# Minibinder design against a Hyphomicrobiales phage tail assembly chaperone

The target is a phage tail assembly chaperone protein from Hyphomicrobiales.

Target sequence: MSNKFGSLVADVAKPFRVELIDPTTEDVIRDKAGRAAYIDVWAADSDQARQYGKQKRKELNLRIKQSRNGKVEPDDAFEANIAMCAVITADWYLVDRLSREPIDVPCTPENAADLYSPSGMSWIFVQVWSEANNAANFLQKPPTTSPATPKLSSDLLPK

Starting binder sequence: GESIRYRIRWPKTGKWIEFRVRAESATWRNILMRADVAMRRQGYSEEEIRDFFGSLFEDASNLEEYLEEVED

Predicted starting complex, target first:
Amino acid sequence: MSNKFGSLVADVAKPFRVELIDPTTEDVIRDKAGRAAYIDVWAADSDQARQYGKQKRKELNLRIKQSRNGKVEPDDAFEANIAMCAVITADWYLVDRLSREPIDVPCTPENAADLYSPSGMSWIFVQVWSEANNAANFLQKPPTTSPATPKLSSDLLPK
Amino acid sequence: GESIRYRIRWPKTGKWIEFRVRAESATWRNILMRADVAMRRQGYSEEEIRDFFGSLFEDASNLEEYLEEVED
């Protein structure tokens, strides 16, 4: 797809790296060498996410057509978001919070779902999902040779 | 460091979930993670926590409309 809107269009081919924050310390989880634990995630509105969502809607419609009573329980919204988050999880480097040793579990959609789904694991899910939904994370950044500095005051809500 | 007091409005119930975040870590990611921790400490069930985030993320492009800083 040609990009006639230039830099206004998100770079959907590149995932965003979420450095995981420990909920007990509020610091980034690091291994013994100081390397940050991270999860790389595509945008929540990426082609990968949209294709998955389209597929799931088609599957639901088919189950409804095949059900004689026409009743199929819809997926829970939170569970649907976890499933999509797993599909858009591109890569990771996981670290045990206590031992600081790497967790050598391959990054697959199934393992990502296993990471986000258990009771009490929403603290990882919310971190990853919130960044996946932040469109600014997927835009091309201005060159860093500029003297421009980060601005926080422009984030205020308009009245 | 110092902490900032925030609250997030739960879309379906209108309730406010209040919590604190370290000032140097006041990013959206950490704010949402601290809200999750706070709800668990305040005795909300897993089902309620899932409804809170599920409904909040249905309008993910407008998360700022639900977040307020609370003055001390």

The structures and binding effects described here all come from computational prediction rather than measurement.

## The binder's two helices

The first mutant, E46V/R50K, edits helix 2 of the binder and is a poorer predicted binder than the starting sequence. It trades an acid for a small hydrophobic residue and one basic side chain for another. Neither sequence can be placed reliably on the target, so contacts cannot explain the difference. The starting sequence remains the working design, the one on which the next edit is made.

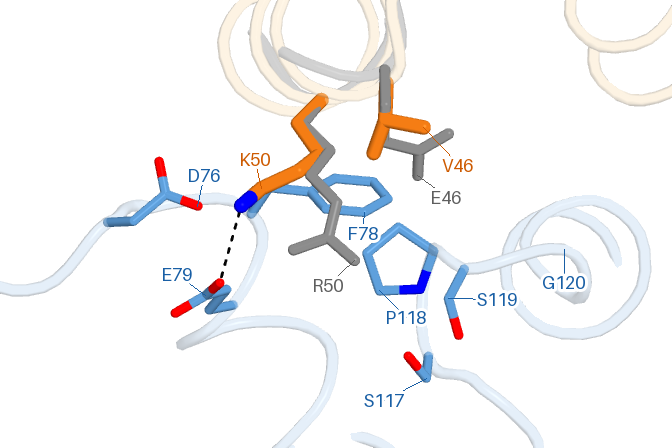
Binder edits E46V/R50K near target D76, F78, E79 and S117 to G120, with old side chains in gray, new ones in orange and target residues in blue. Each close-up shows one of several predicted models, with close polar atoms joined by dashes; the text counts only contacts that most of the models share.

E46A alone also comes out behind in the prediction. Cutting the glutamate back to a methyl group leaves the binding mode as uncertain as before, and the working design keeps E46.

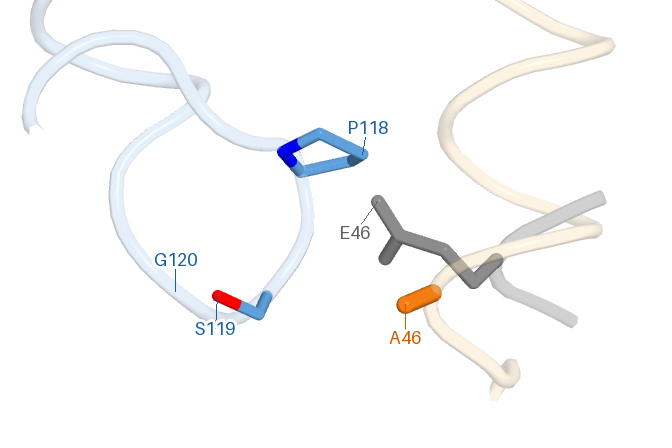
Binder edit E46A beside target P118, S119 and G120.

R29M/F57S, with one edit in each helix, is expected to reduce affinity. Helix 1 gives up a positive charge and helix 2 an aromatic ring. There is still no dependable model of the complex, and the loss cannot be assigned to either edit.

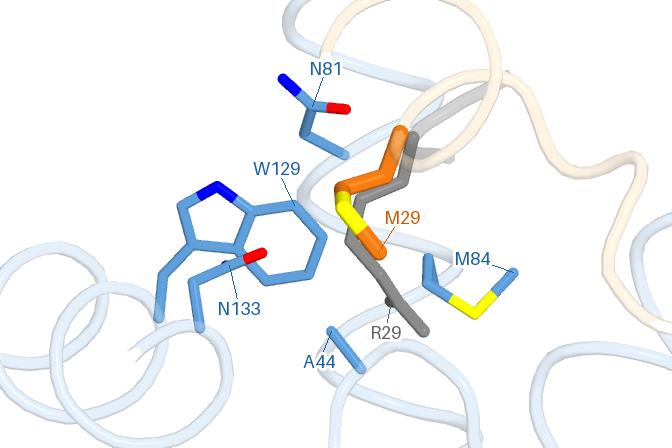
Binder edit R29M, with the old binder laid onto the new pose, near target A44, N81, M84, W129 and N133.

N30H, in helix 1, is expected to enhance affinity. The binder now takes a well-defined position, in which H30 lies against target I21 and E26 and hydrogen-bonds to E26. The imidazole ring plausibly suits this spot because it offers a flat face to the isoleucine and a hydrogen-bond donor to the glutamate. N30H enters the working design.

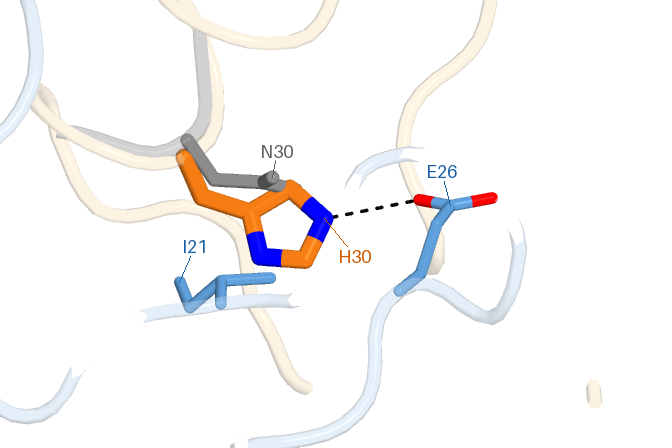
Binder edit N30H with target I21 and E26.

## Around target F78, E131 and E26

R50F is a poorer predicted binder than the new working design. Binder R50 rests against target F78 and forms a salt bridge with target E79. Phenylalanine could in principle pack with F78, but it cannot pair with an acid, and the mutant's placement becomes uncertain. The charge seems to matter here.

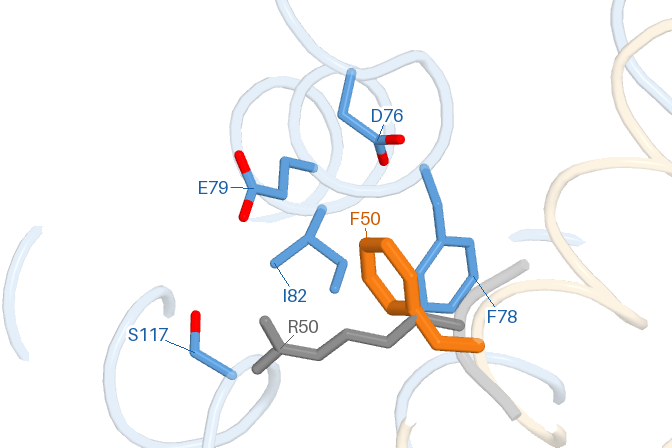
Binder edit R50F among target D76, F78, E79, I82 and S117.

With R20I, in the binder's second strand, predicted binding is weaker. Neither side chain has a consistent contact with the target, although binder R29 loses its packing against target I21. The effect is presumably indirect, and the contacts do not show how it arises.

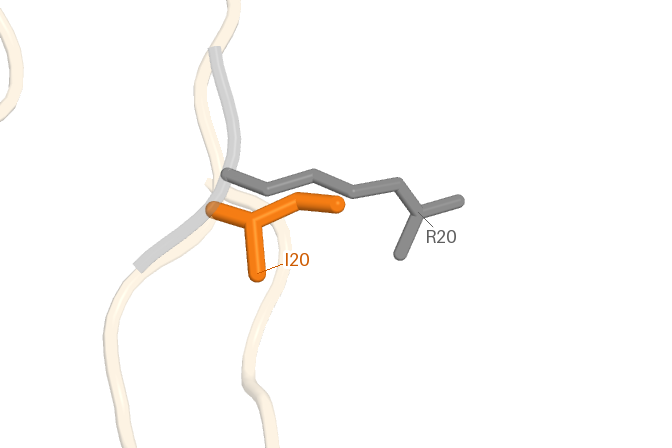
Binder edit R20I, with no target residue close enough to be drawn.

R29N, in helix 1, comes out behind in the prediction. Binder R29 hydrogen-bonds to the backbone of target E19, lies along target I21, Q127 and E131, and forms a salt bridge with E131. Asparagine keeps only the packing against Q127 and E131. It is probably too short to reach the E19 strand, and it has no charge to complement E131.

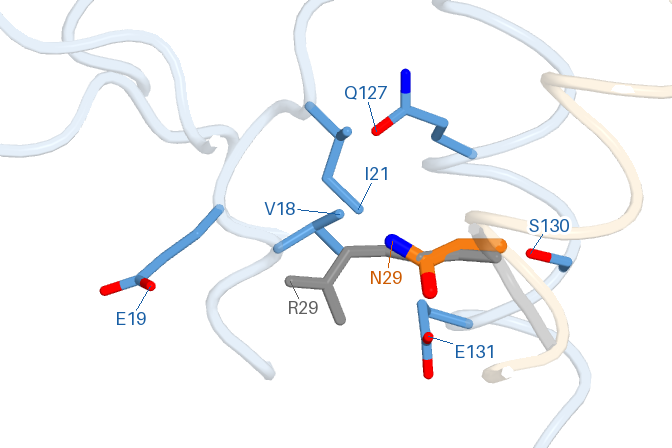
Binder edit R29N with target E19, I21, Q127 and E131.

I49F/F53A, both in helix 2, is a much poorer predicted binder. In the working design, I49 only grazes target S122, while F53 sits against target F78 and V126. The mutant has no reliable placement. Removing a ring from that hydrophobic patch is a likely cause, although the two edits are not separated.

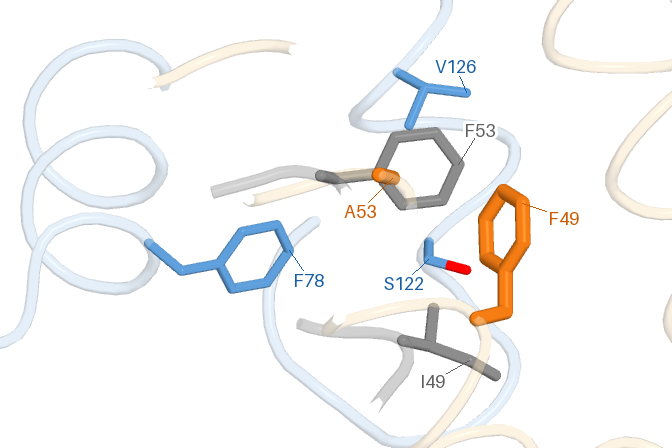
Binder edits I49F/F53A near target F78, S122 and V126.

R50S is expected to reduce affinity. Serine has neither the length that lets the arginine cover target F78 nor the charge that pairs with target E79, and the model no longer settles on a binding mode.

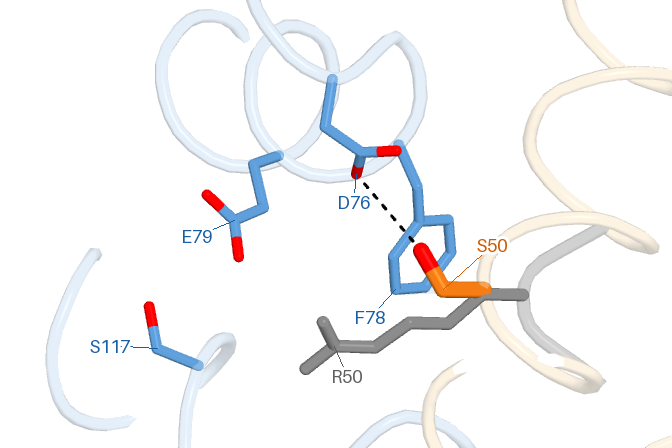
Binder edit R50S beside target D76, F78, E79 and S117.

With R50Q, predicted binding is again weaker. Glutamine retains more length and can donate hydrogen bonds, yet the complex is still poorly defined. An aromatic, a small polar and a longer polar residue all trail arginine, which suggests that the target's F78 and E79 patch favors reach combined with positive charge. R50 stays.

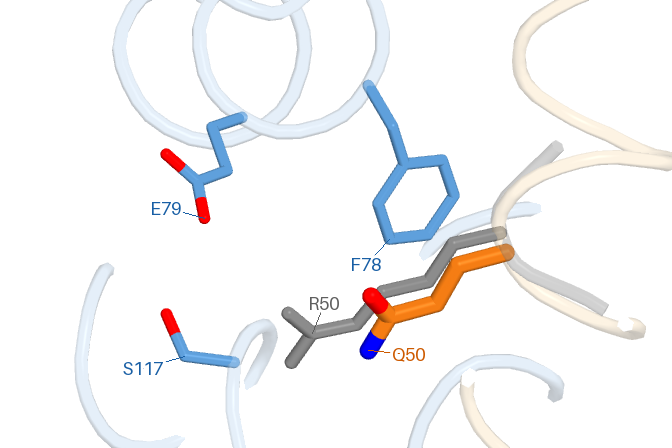
Binder edit R50Q with target F78, E79 and S117.

L32M/R34H, in helix 1, comes out far behind in the prediction. Binder L32 touches target V126, while binder R34 hydrogen-bonds to the backbone of target P23 and forms a salt bridge with target E26. The mutant cannot be positioned with confidence. Histidine, shorter and mostly neutral, would struggle to replace the arginine's interactions, but the methionine may share the blame.

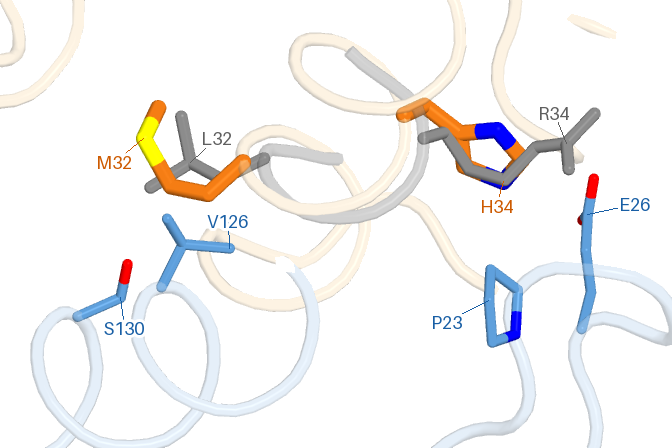
Binder edits L32M/R34H near target P23, E26, V126 and S130.

R29K is a better predicted binder. Lysine preserves the hydrogen bond to the target E19 backbone and the packing against target Q127 and E131, but gives up the I21 contact and the E131 salt bridge. Taken with R29N, this points to a preference for a long, basic side chain that reaches the strand. The contacts do not explain why lysine outdoes arginine. The working design now carries R29K/N30H.

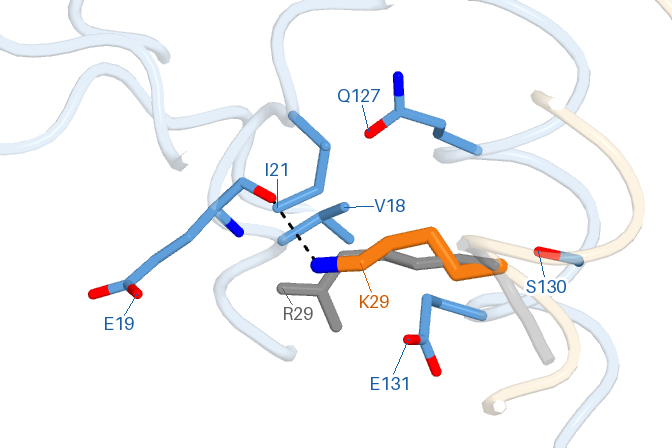
Binder edit R29K with target E19, I21, Q127 and E131.

## The target's E26 loop and the surface from S119 to N133

R22H, in a binder loop, is expected to reduce affinity sharply. R22 lies against target E26, makes hydrogen bonds with it involving the backbones of both residues, and forms a salt bridge with target D27. Histidine still touches and hydrogen-bonds to E26, but the backbone bonds and the salt bridge are gone. A long, positive side chain appears to hold this acidic loop better.

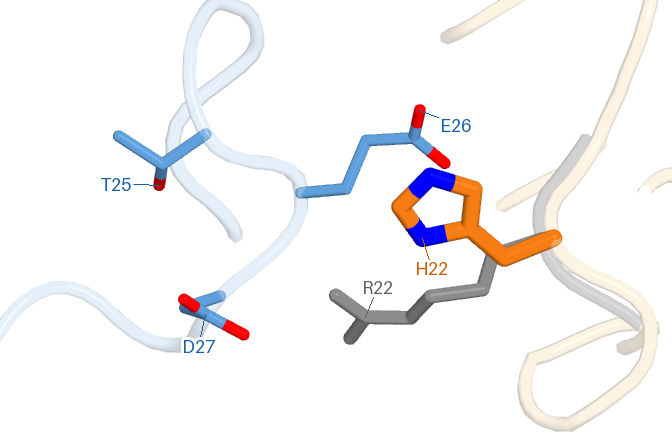
Binder edit R22H beside target T25, E26 and D27.

With E24K/I49Y, predicted binding is stronger. Binder I49 only brushes target S122, whereas the larger Y49 reaches target F78. In the binder loop, E24 has no lasting contact and K24 makes only a glancing one with target L157. The binder also shifts: its D36 now meets target V126, its R40 meets target S119, and its L32 eases away from V126. Binder R22 moves its salt bridge from target D27 to E26 and loses its bond to the E26 backbone. Aromatic packing is an appealing explanation, but it cannot be separated from the charge reversal or the shift. Both edits join the working design.

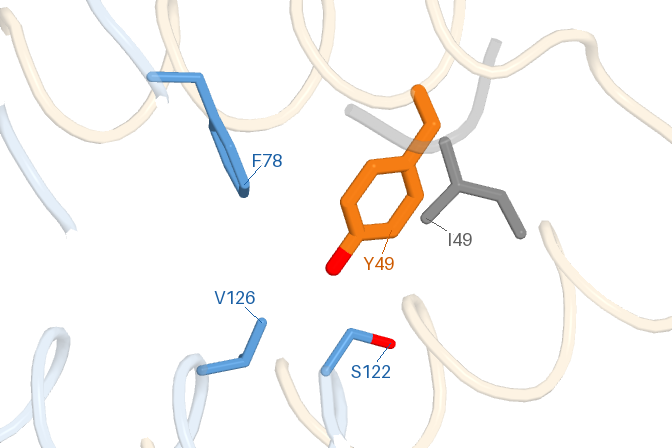
Binder edit I49Y with target F78, S122 and V126.

L32Q is a much poorer predicted binder. At this stage L32 makes only light contact with target V126 and S130, and glutamine adds a hydrogen bond to S130. Elsewhere, binder F57 moves from target S130 to F78 and F125, and binder R22 loses its salt bridge with target E26. The new bond apparently does not pay for these changes, or for putting a polar amide beside a hydrophobic surface.

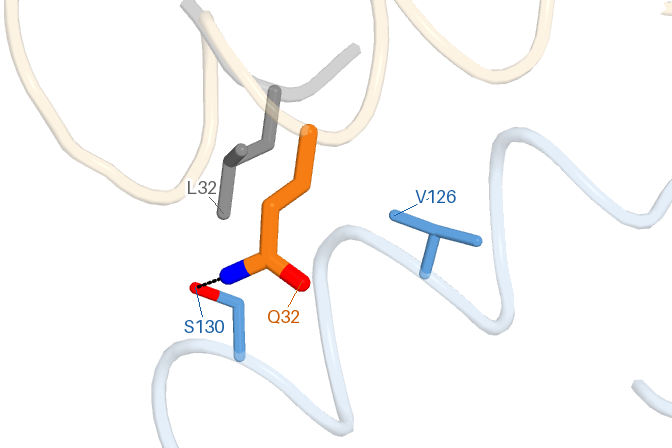
Binder edit L32Q next to target V126 and S130.

K24R/E46Q comes out far behind in the prediction. Little changes locally: binder position 24 loses its faint contact with target L157, and Q46 skims target S119 just as E46 does. Binder R22 returns its salt bridge from target E26 to D27 and regains its bond to the E26 backbone, while binder R40 leaves S119. These modest changes do not readily explain so large a drop.

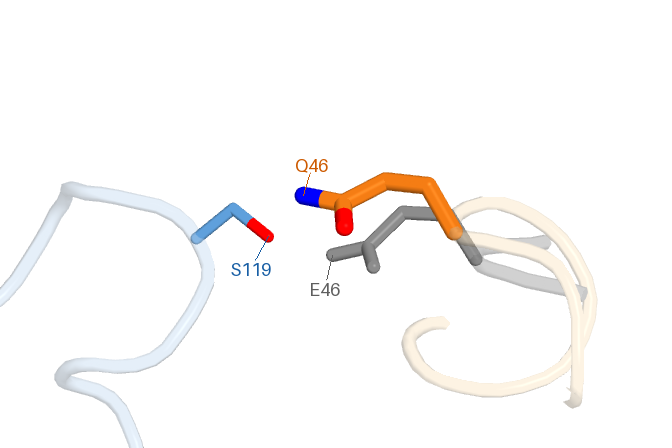
Binder edit E46Q beside target S119.

With H30E, predicted binding is much weaker. H30 packs against target I21 and E26 and hydrogen-bonds to E26, whereas glutamate keeps only a marginal contact with I21. The binder shifts, its R22 backbone loses a hydrogen bond to target E26, and its D36 loses one to the backbone of target W123. Repulsion between the new carboxylate and E26 is the likely reason, and H30 is retained.

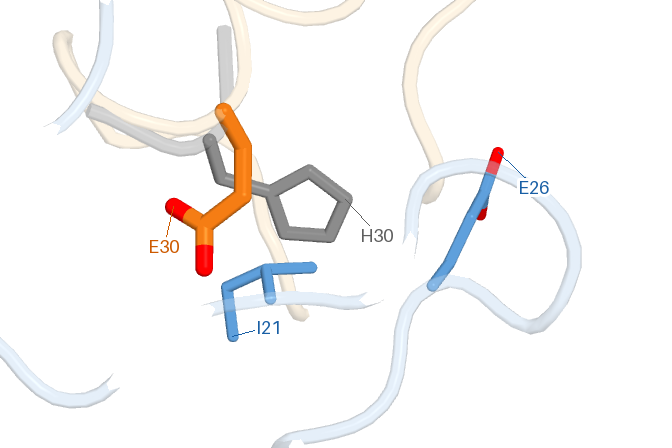
Binder edit H30E with target I21 and E26.

D36T/A60L is expected to enhance affinity. In helix 1, D36 hydrogen-bonds to target S122 and the W123 backbone and touches S122 and V126, while T36 simply packs against W123. In the loop after helix 2, L60 makes fuller contact with target N133 than alanine does. Binder L32 regains target V126 and binder V37 meets target P23, although H30 loses target I21. Binder R40 exchanges its contacts with target S119 and S122 for a hydrogen bond to the G120 backbone. Added nonpolar packing may outweigh the lost hydrogen bonds, though neither edit is tested alone. Both are carried forward.

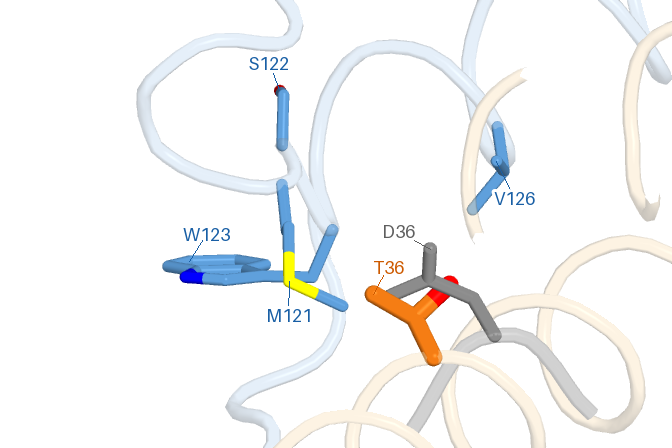
Binder edit D36T among target M121, S122, W123 and V126.

V37I/F57H is a much poorer predicted binder. In the working design, V37 sits against target P23, and F57 nestles against target F125, V126 and W129. The mutant has no dependable binding mode. Polar histidine is probably a poor match for that hydrophobic cluster, though the bulkier isoleucine could also crowd P23. Neither edit is kept.

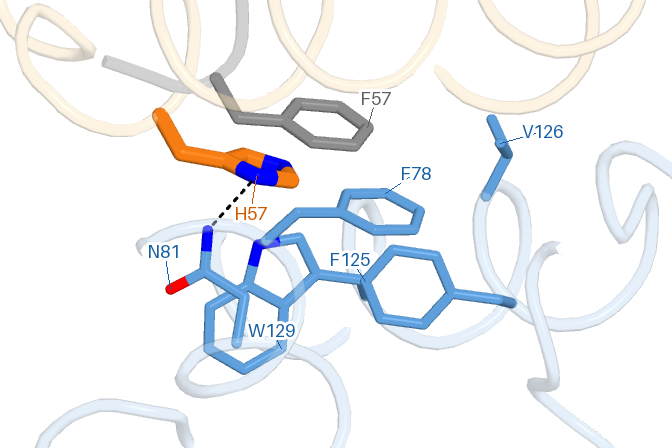
Binder edit F57H near target F78, N81, F125, V126 and W129.

## The whole interface

The best design overall is E24K/R29K/N30H/D36T/I49Y/A60L. It comes out far ahead of the starting sequence in the prediction, and its interface is modelled with confidence.

Final binder sequence: GESIRYRIRWPKTGKWIEFRVRAKSATWKHILMRATVAMRRQGYSEEEYRDFFGSLFEDLSNLEEYLEEVED

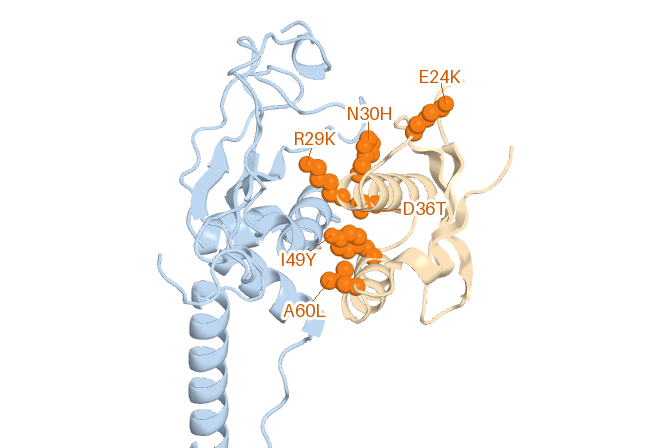
The final complex, with the target in pale blue, the binder in pale orange and side chains that differ from the start as orange spheres.

Along the target's stretch from E19 to D27, the predictions favor basic side chains and hydrogen-bond donors. Binder R22, H30 and R34 converge on target E26, and R22 and R34 also bond to the backbone of target T25 and P23, respectively. Binder position 29 needs enough length to reach the target E19 backbone, with lysine preferred to arginine and arginine to asparagine.

In the middle of the interface, they favor nonpolar packing. Binder L32 and F53 meet target V126, and binder F57 fits against target F125, V126 and W129. Binder M33, which is never edited, spans target I21, P23, W123 and Q127, with binder T36 and V37 adding to the same surface. Binder L60 extends the contact to target N133.

Around target F78 and the loop from P118 to S122, the favored combination is an aromatic ring and long, charged side chains. Binder Y49 packs against target F78, P118 and M121 and bonds to the S122 backbone, while binder R50 pairs with target D76 and E79. Binder R40 bonds to the target G120 backbone, and binder E46 lies against target P118 and S119. Every mutant that replaces E46 falls behind in the prediction, for reasons the contacts leave unclear.

The predictions argue against an acid at binder position 30, neutral replacements for the basic residues at 22, 29 and 50, and a polar amide at 32, even one that gains a hydrogen bond. They also favor keeping R20, although it has no steady target contact. Removing R34, F53 or F57 looks costly as well, but that evidence, like the support for K24, T36, Y49 and L60, comes only from paired edits.